Designing a nanobody against a RelE/ParE family toxin

The target was a RelE/ParE family toxin from a type II toxin-antitoxin system of Azonexus hydrophilus, and the binder was a nanobody (VHH) of 124 residues.

Target sequence, possibly a single domain of the protein: MKLRFLPLARVELRAATAYYKAINPELAVTFKNEALDVRKLIEQHPEAWHPVELPYRQCRFHRFPYAFIYEVLETEIIVVAVPHLMQKPGYWHDRLGL

Starting binder sequence: QVKLEESGGGSVQTGGSLRLTCAASGRTFDVEMVGWFRQAPGKEREFVSGIFVLSGFTGYADSVKGRFTISRDNAKNTVDLQMNSLKPEDTAIYYCAAIMPGPGGYPSELIIYWGQGTQVTVSS

Folding the sequences together gives this model.
């Protein structure tokens, strides 16, 4: 099943990467590798994580204080947000016309 | 506010060891990472090592990997940097740093609270 990012979620992933790169390039590499690992986990087990708010599910990073918020559709998986865990819950609802 | 106090700096010969300690006080609940930066004369301040508050994951600059170890003592509310196999290029002022996300948790800016710094000098 193919996974894709909404435009604003991709922006968030790039912003987080740039933030860690400004601290140290090796932290940014580690962050990107964990993002790839979380992507793989979601692709392999799309429904392994309980919804945080139907139909949206959350898979947290282990090392970094980030998560992927995603929805499982018939033919694809969509990442709708890449929040830092200190961000206000549900701030991404506006992206969905809700 | 977060207040950071470093200790344990000093002078050693090449191959020697030092242990730096950072004591944090004040409001620390928004801190994402505590760590160490260093600044050599005429150079920019650079990241050395950090430990993530929630996960305990540690990061290191390439130049110090295998020689430096960062650790956290929750009972004392301190973060230590054990520096082994010291080299002259490690000579710098070492700063404890508390790193937090921007307002509302957005990673659009890097917010760092600094300690006063402690001198480490490594003679050849």

Residues are numbered sequentially along each chain, without an antibody numbering scheme. The site on the target combined a helical surface, including Y19, Y20, I23, E26, L27 and T30, with loops bearing R63, F64, P65, H84 and M86. The nanobody met it with all three CDR loops and part of its framework. All structures and outcomes described here were predicted by a model, and none was verified by measurement.

Each round made a replacement in the binder and compared the result with the parent sequence, meaning the best design up to that point.

Round 1. A change was made to the binder: G104->D. The predicted outcome for binding was a decline. In CDR3, the glycine had only grazed target M86, Q87 and K88, and the aspartate grazed M86 and Q87. Such faint contacts did not explain the result, although the loop may have missed the backbone freedom of glycine. The parent sequence was kept.

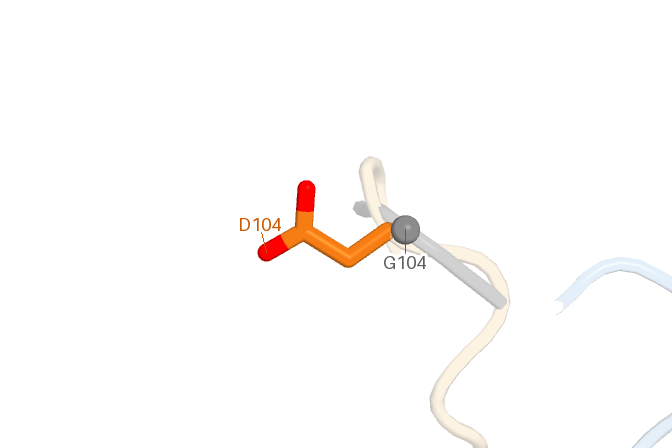
G104->D, with the old residue in gray and the new in orange; target residues, blue in close-ups, were too distant to be drawn here. Only one of the repeated predictions is pictured each time, with dashes for its possible hydrogen bonds; the text goes by what most predictions agree on, which may be fewer bonds.

Round 2. With G104->R, the modelled hold of the binder on the target was about the same. The arginine found no lasting partner. Elsewhere, binder E32 lost its hydrogen bond to target Y19, and binder M33 and Y106 came away from target L27 and Q87, respectively. These losses carried no evident cost, but with nothing gained, the glycine stayed.

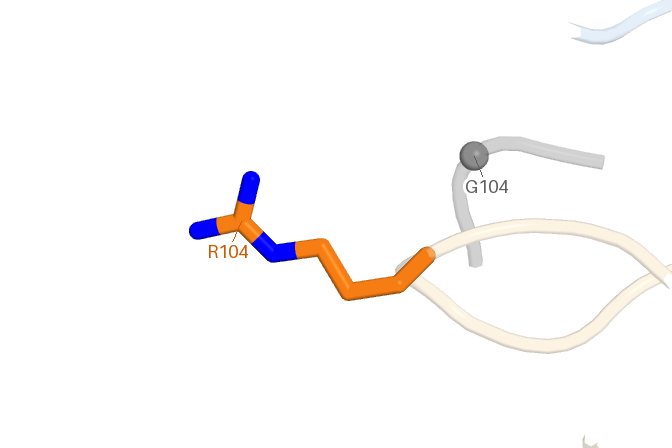
G104->R, with no target residue near enough to be drawn.

Round 3. L110->F was evaluated, and the resulting nanobody was predicted to bind far more loosely than the parent sequence. The CDR3 leucine had rested against target Y19 and I23, whereas the variant could not be placed on the target with confidence. Both side chains are hydrophobic, so the larger, rigid ring was probably a poor match in shape for this helical patch. Leucine was retained.

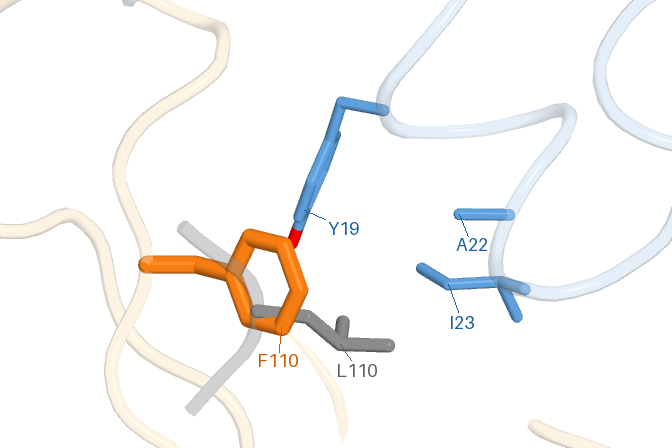
L110->F beside target Y19, A22 and I23.

Round 4. The binder received the replacement F52->L, and the computed outcome was a large decline in binding. In CDR2, the phenylalanine had nestled among target Y20, F64 and P65. With leucine, no reliable arrangement of the complex emerged. This cluster of rings seemed to suit a broad aromatic face, which leucine lacks despite being hydrophobic. The replacement was dropped.

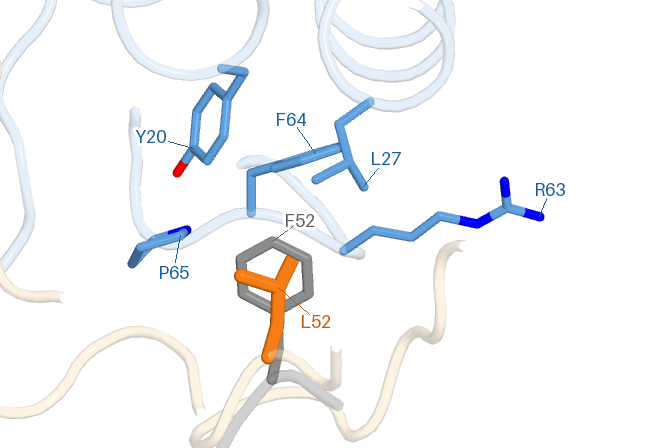
F52->L among target Y20, L27, R63, F64 and P65.

Round 5. With S55->K, the predicted hold on the target loosened. The CDR2 serine had lain against target R63 and hydrogen-bonded to its backbone, while the lysine bonded to the backbone of target F61 instead. Binder G104 gained a backbone hydrogen bond to target Q87, but binder M33 lost its packing with target I23 and L27, as did binder P107 with target A16. The long side chain may have nudged the binder off the helical surface. It was not adopted.

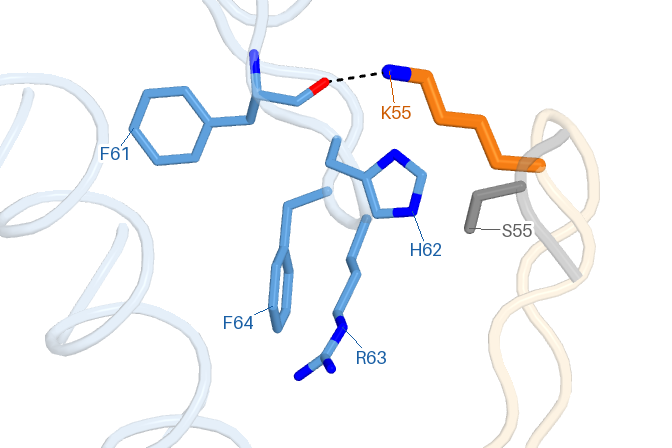
S55->K near target F61, H62, R63 and F64.

Round 6. The replacement under evaluation was F52->Q, and it gave a far looser predicted binder than the parent sequence. The packing against target Y20, F64 and P65 gave way to a complex too uncertain to interpret. A polar amide is costly to bury without hydrogen-bond partners and was presumably a poor substitute for the ring. Phenylalanine remained.

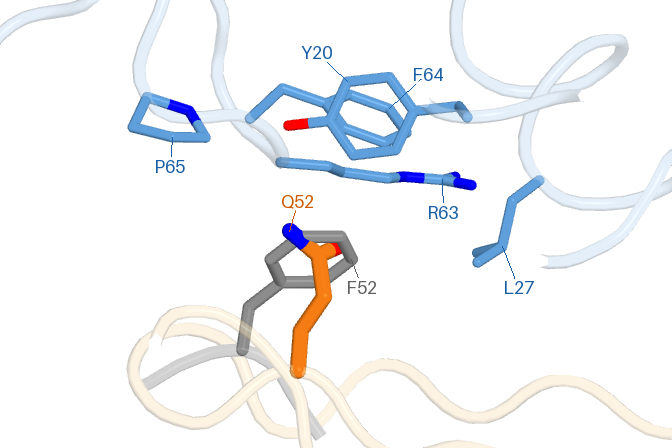
F52->Q among target Y20, L27, R63, F64 and P65.

Round 7. A change was made in CDR2: S55->T. The predicted outcome for binding was an improvement. Like serine, threonine lay against target R63 and hydrogen-bonded to its backbone, while binder M33 and Y106 lost touch with target L27 and Q87, respectively. The contacts alone did not account for the gain. Threonine keeps the short reach of the hydroxyl, and its added methyl may have steadied the local geometry. This variant became the parent sequence.

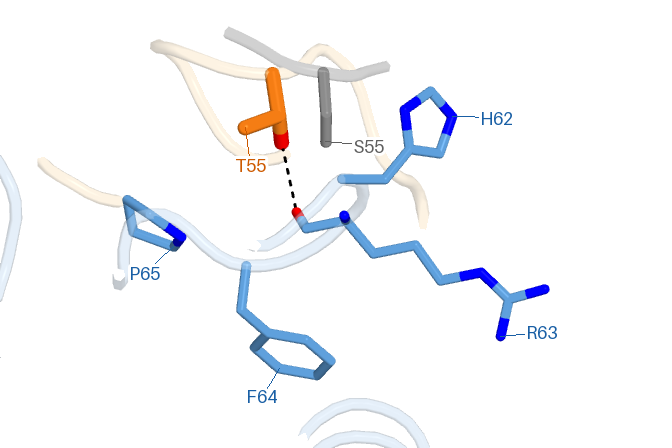
S55->T near target H62, R63, F64 and P65.

Round 8. With E32->F, the computed hold of the binder loosened greatly. The CDR1 glutamate had hydrogen-bonded to target Y19, Y20 and H84, and had packed against these and P65. The variant had no dependable placement on the target. The likely reason was that phenylalanine cannot take over the hydrogen bonds that a carboxylate accepts from tyrosine and histidine. The parent sequence stood.

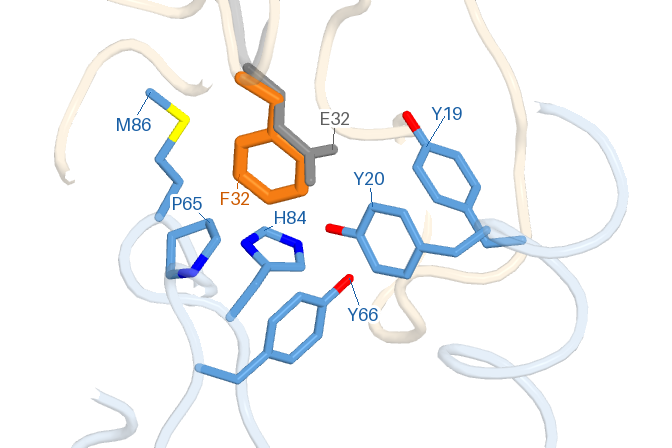
E32->F with target Y19, Y20, P65 and H84 nearby.

Round 9. E32->Y was evaluated, and the nanobody was expected to bind far more loosely than the parent sequence. Again, the network with target Y19, Y20 and H84 was exchanged for an uncertain complex. Tyrosine can form hydrogen bonds, but a neutral hydroxyl at the end of a bulky ring apparently could not stand in for a compact, charged group. It was discarded.

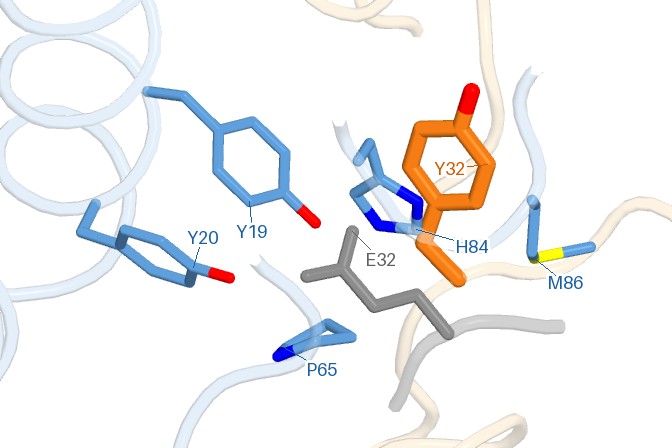
E32->Y with target Y19, Y20, P65, H84 and M86.

Round 10. The change G104->R was made again, now in a binder carrying T55. The modelled outcome was a decline in binding. Glycine and arginine each only brushed target Q87. Binder L54 moved from target M86 to L85, and binder P101 also lost contact with M86, though these shifts offered no clear explanation. A replacement that had been neutral in one parent sequence was thus unfavorable in another, and glycine was kept.

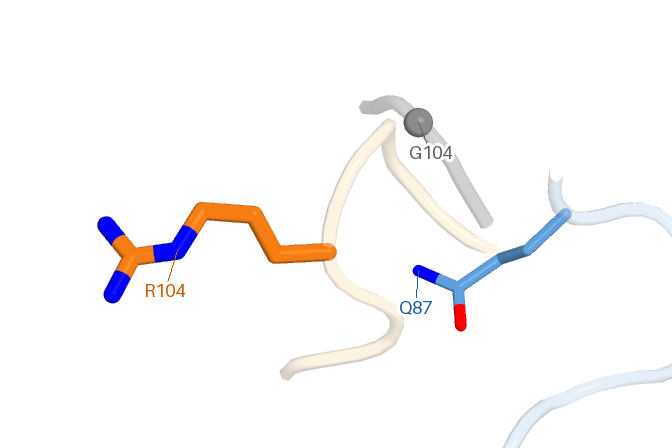
G104->R near target Q87, with the old binder laid onto the new pose.

Round 11. With P107->M, the predicted grip on the target became much looser. The CDR3 proline had sat against target A15, A16 and Y19, whereas methionine merely skimmed E12 and A15. The backbone of binder M100 also lost its hydrogen bond to target Y19, and binder P101 and L110 parted from target M86 and A22, respectively. Losses spread along CDR3 suggested that the rigid proline had helped to shape the whole loop. It stayed in place.

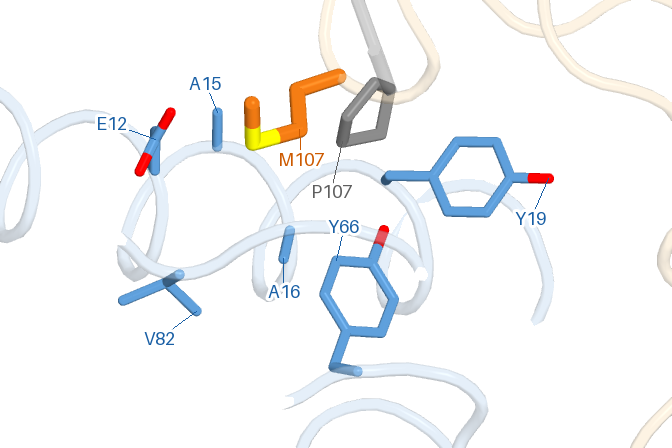
P107->M with target E12, A15, A16 and Y19 nearby.

Round 12. It was G59->Y that was evaluated, and the result was a tighter predicted binder than the parent sequence. The CDR2 glycine had scarcely reached target L27. Tyrosine lay across target E26, L27 and T30 and hydrogen-bonded to the backbone of E26. In exchange, binder D62, F47 and F57 gave up their respective contacts with those residues. The ring probably covered this surface better than they had, and it was carried forward with T55.

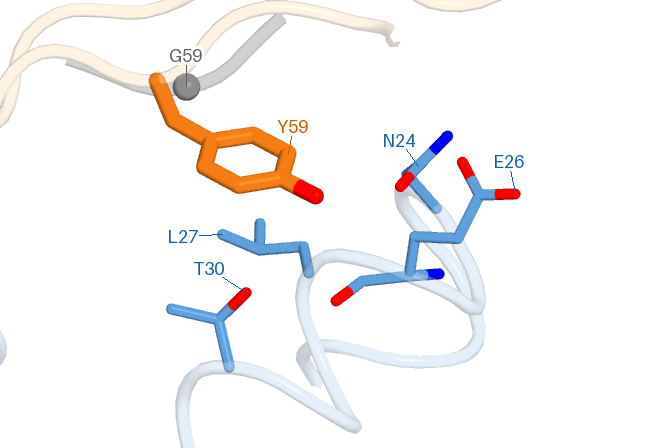
G59->Y beside target N24, E26, L27 and T30.

Round 13. A change was made in CDR3: L110->D. Predicted binding declined steeply. Leucine had covered target Y19, A22 and I23, but aspartate made no stable contact. The binder shifted on the target, and its Y59 came away from target T30. A charged group was probably too costly to strip of water against this nonpolar patch, and the parent sequence was kept.

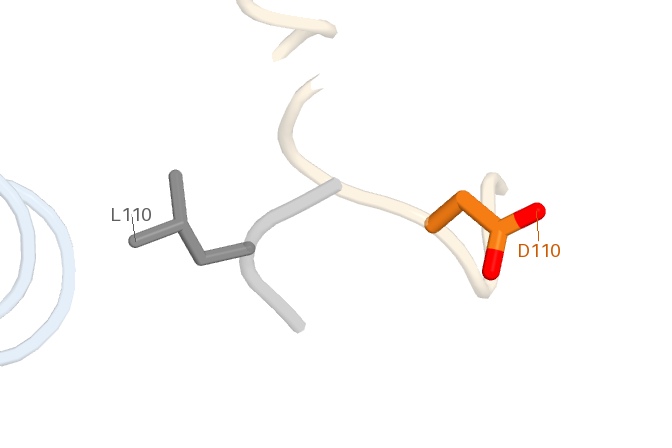
L110->D, with the old binder laid onto the new pose and no target residue near enough to be drawn.

Round 14. With E32->D, the modelled hold on the target tightened. Aspartate preserved the hydrogen bonds to target Y19, Y20 and H84, although it no longer packed against Y20 or P65. Binder L54 gained contact with target L85, and binder I99 with target Y19. Unlike the aromatic replacements, this one kept the carboxylate, and its shorter stem may have let neighboring surfaces settle closer. D32 joined T55 and Y59 in the parent sequence.

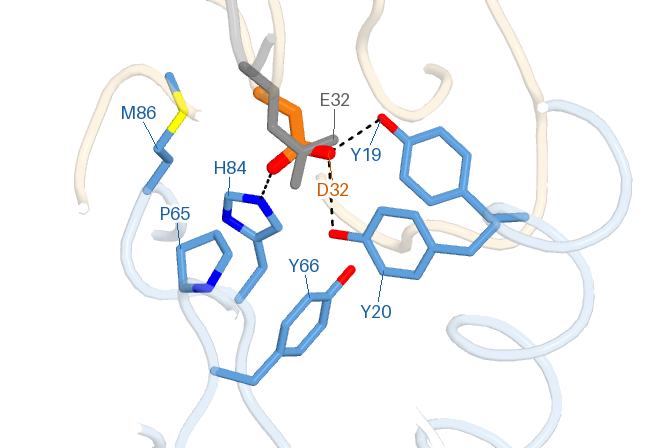
E32->D with target Y19, Y20, P65 and H84 nearby.

Round 15. Y59->I was evaluated, and the nanobody was computed to bind more loosely than the parent sequence. Isoleucine still met target L27, but lost the packing with E26 and T30 and the backbone hydrogen bond. New contacts of binder D62 with target E26 and binder P107 with target A15 evidently did not compensate. The reach and hydroxyl of tyrosine seemed to matter, and it was retained.

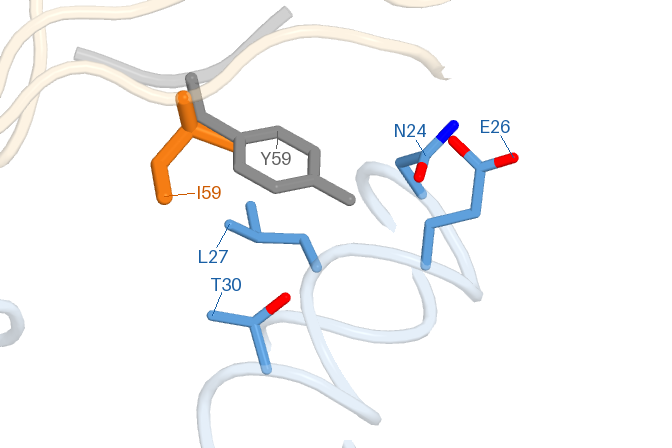
Y59->I beside target N24, E26, L27 and T30.

Round 16. The binder received F52->T, and the predicted outcome for binding was a decline. Phenylalanine had contacted target Y20, L27, F64 and P65, of which the small threonine reached only P65. Binder F57 took over from Y59 at target T30, and binder M33 left target I23. The decline was milder than with leucine or glutamine, but the parent sequence had changed, so threonine was not necessarily the better substitute. Phenylalanine was kept.

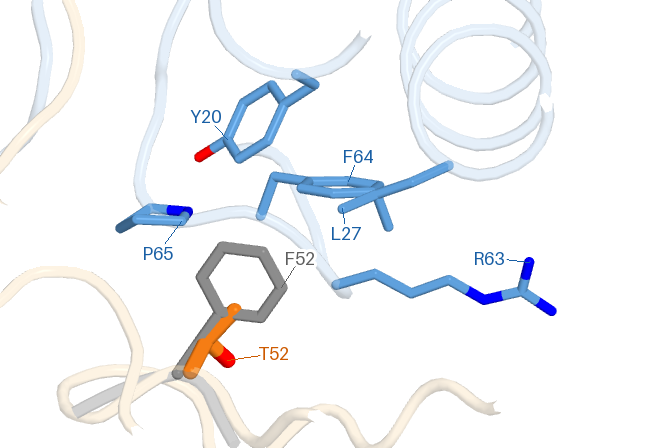
F52->T among target Y20, L27, R63, F64 and P65.

The best design overall came from round 14 and carried E32->D + S55->T + G59->Y. It was predicted to bind far better than the starting nanobody, and its interface was modelled with confidence.

Final binder sequence: QVKLEESGGGSVQTGGSLRLTCAASGRTFDVDMVGWFRQAPGKEREFVSGIFVLTGFTYYADSVKGRFTISRDNAKNTVDLQMNSLKPEDTAIYYCAAIMPGPGGYPSELIIYWGQGTQVTVSS

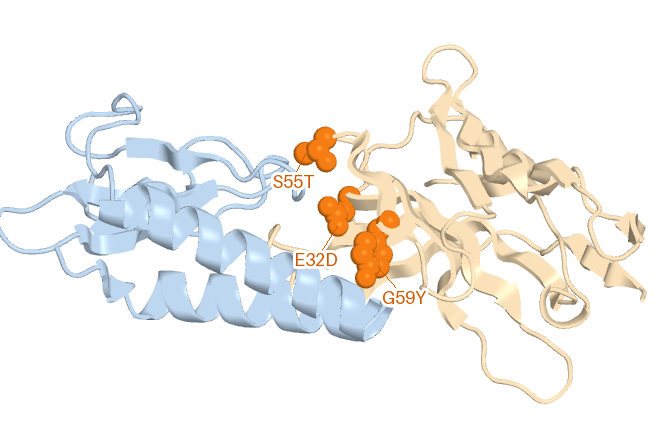
The final complex, with the target in pale blue, the binder in pale orange and the side chains of E32->D + S55->T + G59->Y as orange spheres.

Against this target, the predictions favored a compact polar anchor flanked by well-fitted hydrophobic packing. At binder position 32 they favored a carboxylate facing target Y19, Y20 and H84, with aspartate ahead of glutamate. In CDR2 they favored phenylalanine at 52 against target Y20, L27, F64 and P65, a short hydroxyl side chain at 55, preferably threonine, for the backbone of target R63, and tyrosine at 59 across target E26, L27 and T30. In CDR3 they favored leucine at 110 over target Y19, A22 and I23, along with glycine at 104 and proline at 107, both perhaps for the shape of the loop.

The choices the predictions argued against in the binder were aromatic rings at 32, smaller or polar side chains at 52, a long lysine at 55, glycine or isoleucine at 59, added charge at 104, a flexible methionine at 107, and either a bulky ring or an acid at 110.